Minibinder design against a polymerase beta nucleotidyltransferase domain

The starting design is a 67-residue, three-helix minibinder, modelled against a polymerase beta nucleotidyltransferase domain-containing protein from Halobacteriales. The target sequence may be just one domain of that protein.

Target: MRSRTEISGVDVDAIHRILESAPVTVGVIFGSVSRGDDHERSDVDLAVAYEEGLSAAERTRERLSLIERLSVRLGTDSIDVTGIRDLPPEPHQSIRNNGVVVYGSFAEAEALLDSAESTRTKEQTIEAFDDILGDIRRVV

Starting design: SREELAREFYEEVSRLLSRRVSKRTARQFARRLYRNFLYFINNFDPDDDEIYEIFRYVIRRARRILA

Folding the sequences together gives this model.
Amino acid sequence: MRSRTEISGVDVDAIHRILESAPVTVGVIFGSVSRGDDHERSDVDLAVAYEEGLSAAERTRERLSLIERLSVRLGTDSIDVTGIRDLPPEPHQSIRNNGVVVYGSFAEAEALLDSAESTRTKEQTIEAFDDILGDIRRVV
Amino acid sequence: SREELAREFYEEVSRLLSRRVSKRTARQFARRLYRNFLYFINNFDPDDDEIYEIFRYVIRRARRILA
Repeated sequence: MRSRTEISGVDVDAIHRILESAPVTVGVIFGSVSRGDDHERSDVDLAVAYEEGLSAAERTRERLSLIERLSVRLGTDSIDVTGIRDLPPEPHQSIRNNGVVVYGSFAEAEALLDSAESTRTKEQTIEAFDDILGDIRRVV
Repeated sequence: SREELAREFYEEVSRLLSRRVSKRTARQFARRLYRNFLYFINNFDPDDDEIYEIFRYVIRRARRILA
């Protein structure tokens, strides 16, 4: 599953250690580049699962803290951290196909994606077509 | 069958995309659209008219964007 991220200089062990010290249970690297899309400099996209019991405000604070710590450690500002339960539907398949689990287990990550998909509304699913079409329009 | 329809959806969006973007980029976007289409079918049990309406809507929008 890990393939070409090493060329971009992604230090998976450093990410693991940062996540280990944070109130998260799972961390997965994924990306718009999906290891096959090179149309511009790649962001490091990280999906995390926060420990249960954190409030919305606490999750926001932890997200910002993680972005800062990762940016410093990896030497780049092109870092995005998103709650795995908050992801829109289209990244789910990128994670399943090309994701690199850097903290927690693959089984936990898949269970979280499955759970998020089962609670996704019909309206959100229909809206996702327009989001994807919007992304297409931005690159043509 | 619904599987055949989903395959037709994928093939059509792939064809439209390939005219304007690289094969890799076309495949990436077509897979995103396809998987969302399957999610819609598999999780909300829409009737055939609804499925076809979504199919036509997405293709029409894609044709306009990729014209």

Every structure here is a computational estimate, as is every gain, loss or lack of effect; none is measured.

The binder lies along the target's C-terminal helix, mainly using its own helices 2 and 3. Binder Phe29, Leu33, Phe37, Ile54, Val58 and Ile65 cover a hydrophobic strip formed by target Phe129, Ile132, Leu133, Ile136 and Val139. At one end, binder Tyr39, Phe40 and Phe44 gather around target Thr125. At the other, binder Arg20 and Leu66 rest on target Val140. Polar contacts line the edges, including salt bridges from binder Arg32 to target Glu90 and Asp135. All mutations are in the binder, and each trial is built on and compared with the current lead, initially the starting design.

Trial 1. With N36A+Y57I, the modelled interface deteriorates sharply. In the lead, Asn36 on helix 2 hydrogen-bonds to target Arg120 and the Thr125 backbone while lying against Phe129. Tyr57 on helix 3 hydrogen-bonds to target Asp130. Neither alanine nor isoleucine has a polar side chain to replace these bonds, which may explain the result. The variant cannot be placed reliably on the target, so its contacts are unknown.

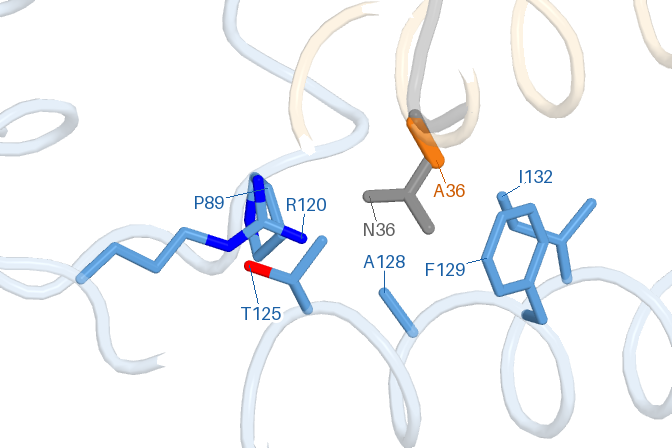
N36A with the variant laid onto the lead's pose, showing the old side chain in gray, the new one in orange and target residues, including Arg120, Thr125 and Phe129, in blue. Dashes in these pictures mark polar contacts in a single prediction; the text counts only contacts that most of the models share.

Trial 2. Y39N+L66R is predicted to be harmful. Tyr39 on helix 2 lies against target Glu117, Arg120 and Thr125 and hydrogen-bonds to the Glu117 backbone, whereas the shorter asparagine only grazes Thr125. At the end of helix 3, arginine keeps little of Leu66's contact with target Val140. The binder shifts, and its Arg32 loses target Glu90. Reduced packing at both ends of the target helix is a plausible cause.

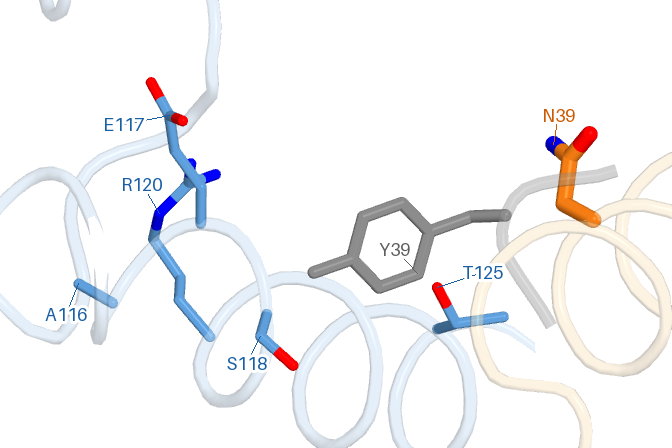
Y39N beside target Glu117, Arg120 and Thr125.

Trial 3. F29W+V58S makes the modelled interface much worse. Tryptophan keeps Phe29's contacts with target Asp135, Ile136 and Val139 and adds Ile132. Serine on helix 3, however, only brushes the target Phe129 ring that Val58 rests against. The binder moves, and its Ile54 leaves target Ile126. The larger ring may fit poorly, or a hydroxyl may be costly on this hydrophobic strip; the trial cannot separate these possibilities.

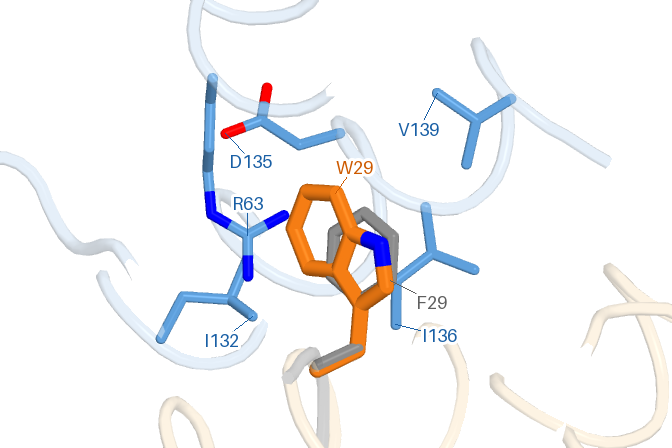
F29W among target Ile132, Asp135, Ile136 and Val139.

Trial 4. The modelled interface deteriorates under L33F+Y39V. Leu33 on helix 2 contacts target Ile132, and phenylalanine extends that reach to Phe129, Leu133 and Ile136. Valine at 39 gives up the tyrosine's hydrogen bond and nearly all its packing. As this is the second loss involving a shorter residue at 39, the tyrosine probably matters, and any benefit from Phe33 could be masked.

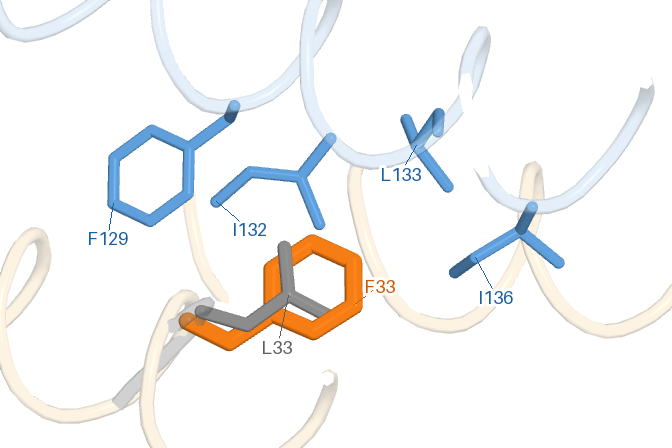
L33F against target Phe129, Ile132, Leu133 and Ile136.

Trial 5. R20K+R61I is predicted to be harmless, though the pose shifts. Lysine on helix 1 has only a faint version of Arg20's contact with target Val140. Isoleucine on helix 3 keeps Arg61's packing on target Leu133, losing the salt bridge to Asp130 but also removing a positive charge near target Arg137. The lost attraction and relieved repulsion may cancel. With no gain, the starting design remains the current lead.

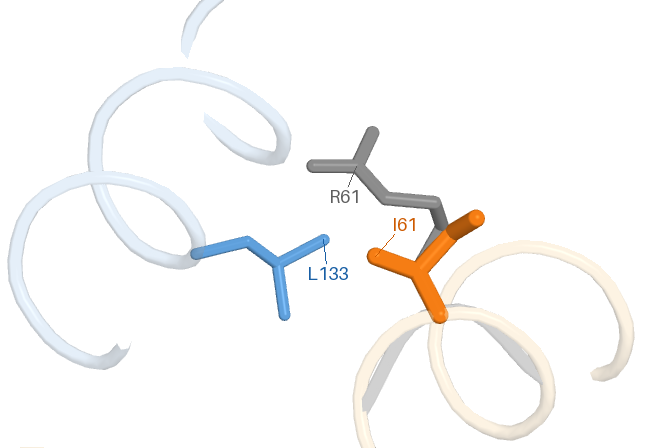
R61I next to target Leu133.

Trial 6. For F40K+R61K, the prediction is severe harm. No dependable pose emerges, so only the old contacts can guide interpretation. Phe40 on helix 2 covers target Lys122, Thr125 and Ile126, and lysine would replace that ring with a positive charge near the target's own lysine. Since position 61 has just tolerated a more drastic substitution, F40K is the likelier cause, although it is not tested alone.

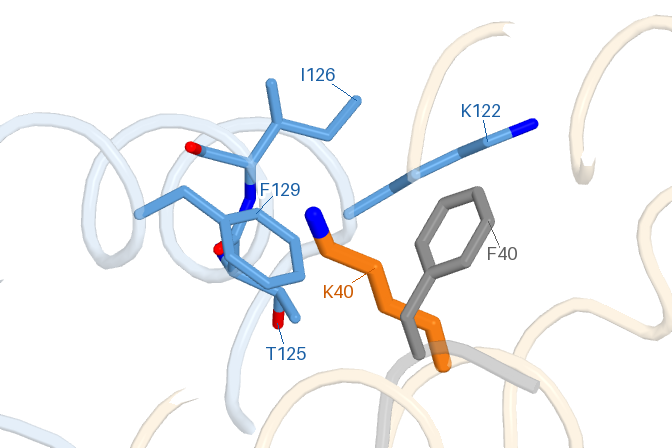
F40K with the variant laid onto the lead's pose, near target Lys122, Thr125 and Ile126.

Trial 7. F37L+F40Y leaves the modelled interface worse. Leucine at 37 on helix 2 still meets target Phe129, and tyrosine at 40 retains the phenylalanine's contacts with target Lys122, Thr125 and Ile126. Binder Leu33 even gains contact with Phe129. These contacts do not explain the decline.

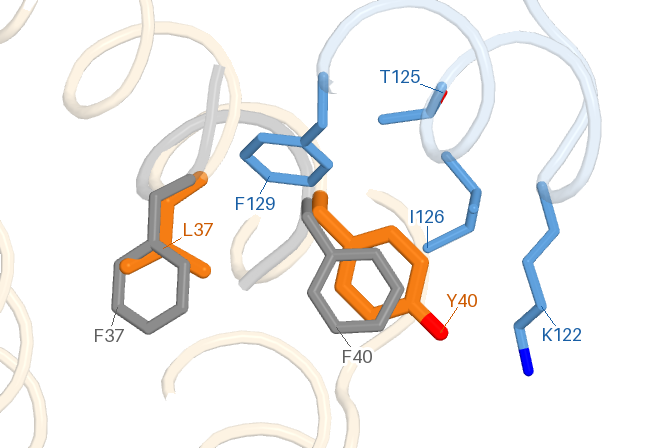
F37L+F40Y alongside target Lys122, Thr125, Ile126 and Phe129.

Trial 8. N36L+E50K is expected to be harmful. Leucine packs against target Thr125, Ala128 and Phe129 but cannot make Asn36's hydrogen bonds. On helix 3, reversing the charge of Glu50 removes its salt bridge to target Lys122, and the new lysine finds no lasting partner. The binder also shifts. Together with trial 1, this suggests that position 36 needs polar bonding, though the charge reversal could also account for the loss.

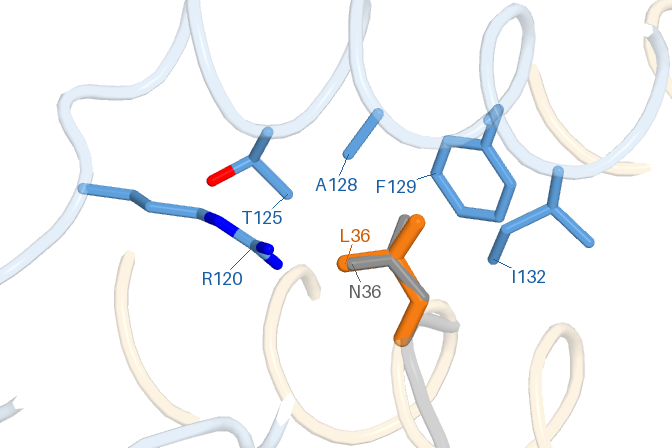
N36L near target Arg120, Thr125, Ala128 and Phe129.

Trial 9. After R24T+F44E, the modelled interface deteriorates. Arg24 on helix 2 has only a glancing contact with target Asp37, and threonine makes no consistent contact. Phe44, in the following loop, lies across target Thr121, Lys122 and Thr125. Glutamate hydrogen-bonds to Thr125 but leaves the others, and in the shifted pose binder Phe40 also loses Lys122. The new bond seems a poor exchange for aromatic packing.

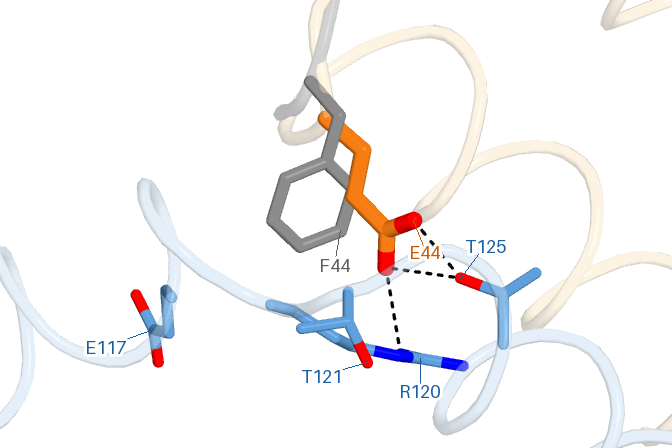
F44E by target Thr121 and Thr125.

Trial 10. With R32Q+L38R, the modelled interface improves. Glutamine on helix 2 gives up Arg32's salt bridges to target Glu90 and Asp135, stays against Ile132 and hydrogen-bonds to target Arg63. Leu38 has no regular partner, and its replacement only skims target Asp37. The binder repositions, bringing its Arg24 against target Ile67 and Ser71, with a hydrogen bond to the serine. A neutral amide may let helix 2 approach Arg63 where an arginine would be repelled, but neither mutation is isolated. Both are carried forward in the new current lead.

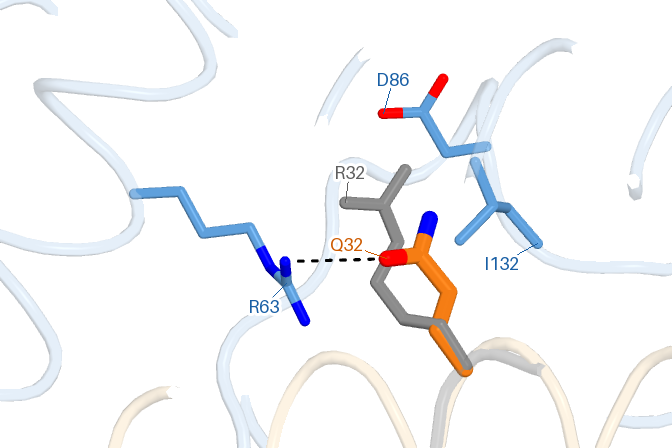
R32Q with target Arg63, Asp86 and Ile132.

Trial 11. F29Y+R35K is predicted to be very harmful. In the new pose, binder Phe29 also reaches target Leu64, and binder Arg35 forms salt bridges with Asp45 and Asp80 on the target's strands. Tyrosine loses Leu64, and lysine holds neither aspartate. The binder shifts, pulling its Arg24 away from target Ile67 and Ser71. As with tryptophan earlier, enlarging Phe29 accompanies a large loss, hinting at a tight fit, though the missing salt bridges may contribute.

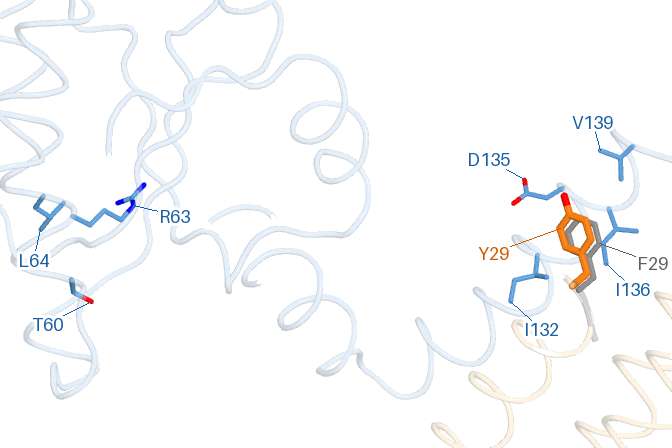
F29Y among target Leu64, Asp135, Ile136 and Val139.

Trial 12. Q28S+R35L greatly improves the modelled interface. Gln28 on helix 2 lies against target Ile67 and Asp80, hydrogen-bonding to the Ile79 and Val81 backbone and, through a backbone contact, to Arg63. Serine instead hydrogen-bonds to Arg63 and Asp80. Leucine at 35 trades the salt bridges for packing on target Pro88. Elsewhere, binder Tyr10 and Tyr34 reach target Glu40, and binder Leu33 meets Phe129. The smaller side chains may let helix 2 settle more snugly, though the credit belongs to the pair. Arg35 is evidently replaceable, so losing its salt bridges may not be the main problem in trial 11. This variant becomes the current lead, keeping the earlier pair of mutations.

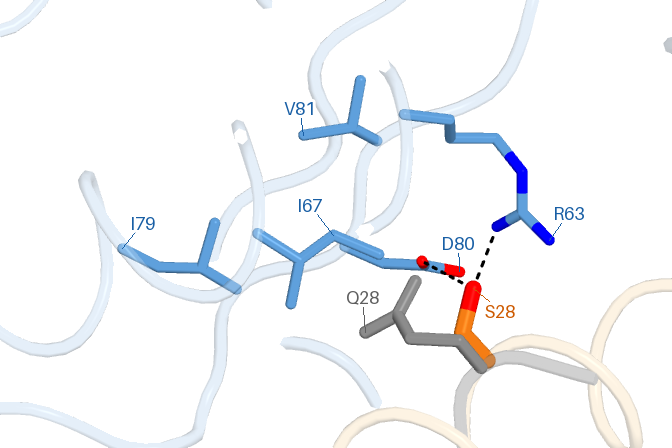
Q28S near target Arg63, Ile67 and Asp80.

Trial 13. The modelled interface holds steady with F37V+F40Y. Valine still contacts target Phe129, and tyrosine keeps Phe40's contacts with target Lys122 and Thr125. Binder Tyr34 loses its hydrogen bond to target Glu40, while binder Ile65 gains Ile136. The similar pair in trial 7 is predicted to be harmful, but both the lead and the residue at 37 differ, so the source of the tolerance is uncertain. The lead is unchanged.

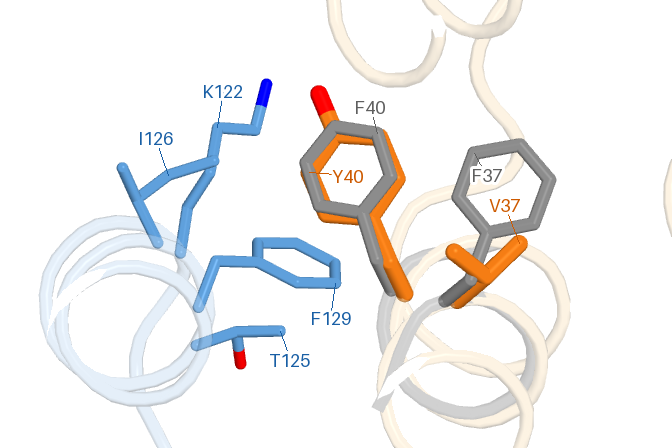
F37V+F40Y beside target Lys122, Thr125 and Phe129.

Trial 14. R7H+Y10H is predicted to be harmless and brings no gain. Both positions are on helix 1, facing a target loop. Histidine at 7 keeps contact with target His39 but loses the arginine's salt bridge to Asp37. Histidine at 10 leaves His39 and adds a hydrogen bond to target Glu40. Binder Arg27 also pairs with Glu40 as binder Tyr34 lets go, suggesting that polar partners can substitute for one another here.

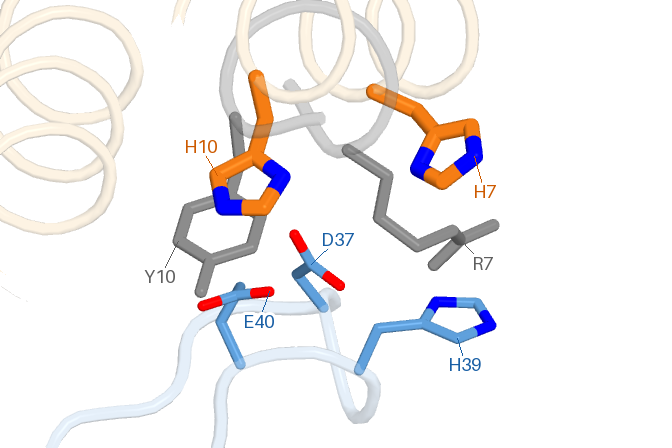
R7H+Y10H facing target Asp37, His39 and Glu40.

Trial 15. Y10D+R24K has no appreciable effect on the modelled interface. Aspartate loses Tyr10's packing on target His39 and Glu40, and binder Tyr34 also leaves Glu40. In the lead, Arg24 now forms salt bridges with target Glu68 and Asp77, and lysine preserves them along with the Ser71 contact. Either positive side chain appears to suit this acidic patch, while the Glu40 contacts seem dispensable.

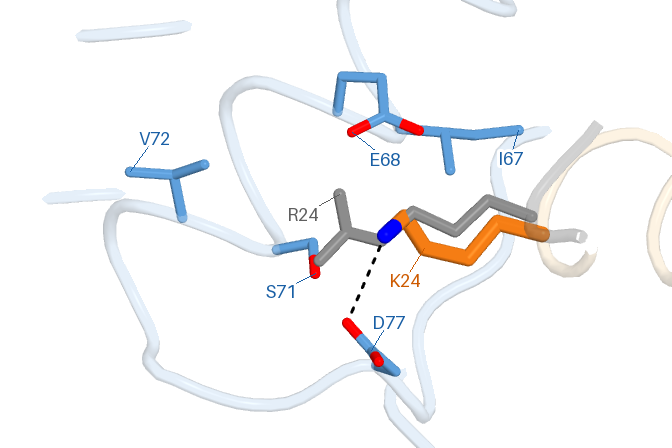
R24K near target Glu68, Ser71 and Asp77.

Trial 16. The pair L35I+R61E is also predicted to be harmless, leaving the lead in place. Isoleucine rests on target Pro88 as leucine does. Glutamate at 61 keeps target Leu133, dropping both the salt bridge to Asp130 and the like-charge encounter with Arg137. Binder Arg38 gains a salt bridge to target Asp37. As in trial 5, the charge at 61 seems to matter little, perhaps because the target offers both signs nearby.

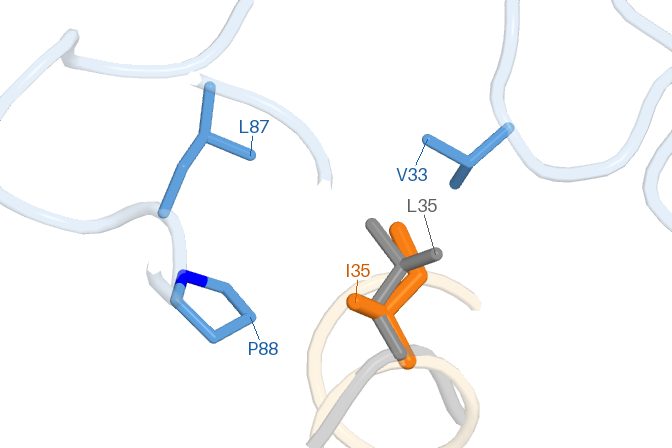
L35I against target Pro88.

Trial 17. With R7E+R31F, the modelled interface is about as good as before. Glutamate at 7 disengages from target Asp37 and His39. Phenylalanine on helix 2 loses Arg31's salt bridges to target Asp45 and Asp80 and lies against the target's Arg35. Binder Tyr10 and Tyr34 leave target Glu40, while binder Arg38 hydrogen-bonds to the target Ser34 backbone. The new contacts may compensate, or these salt bridges may contribute little once the cost of shedding water is paid. Neither mutation is kept.

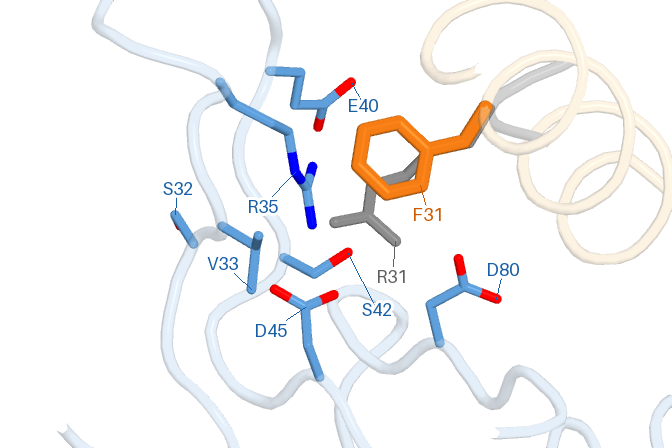
R31F near target Arg35, Asp45 and Asp80.

The best design overall is the one from trial 12, carrying Q28S+R32Q+R35L+L38R. Its modelled interface is confidently placed and greatly improved over the start.

Final design: SREELAREFYEEVSRLLSRRVSKRTARSFARQLYLNFRYFINNFDPDDDEIYEIFRYVIRRARRILA

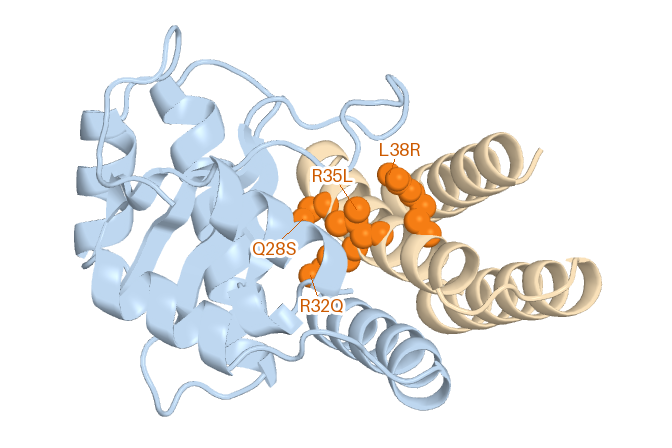
The whole final complex, with the target in pale blue, the binder in pale orange and the side chains that differ from the start as orange spheres.

For this target, the predictions favor a binder that covers the hydrophobic strip from Phe129 to Val139 while seating helix 2 against Arg63, Asp80 and Pro88. On the binder, that means phenylalanine at 29, nonpolar side chains at 33, 37 and 58, and aromatic rings at 39, 40 and 44 around target Thr125. Polar residues are favored where they have defined partners: Asn36 for target Arg120 and the Thr125 backbone, Glu50 for Lys122, and Tyr57 for Asp130. The predicted gains come with neutral hydrogen-bonding residues at 28 and 32 facing target Arg63 and an aliphatic residue at 35 on Pro88. Arg38 accompanies them, with no clear role of its own. Arginine or lysine suits position 24, while 7, 10, 20, 31 and 61 appear tolerant.

The predictions argue against enlarging Phe29, shortening Tyr39, making position 36 nonpolar, putting serine at 58 or placing charges at 40 and 44. Because every trial pairs its mutations, these preferences for single positions remain inferences. Salt bridges need not be preserved for their own sake, since both predicted improvements give some up.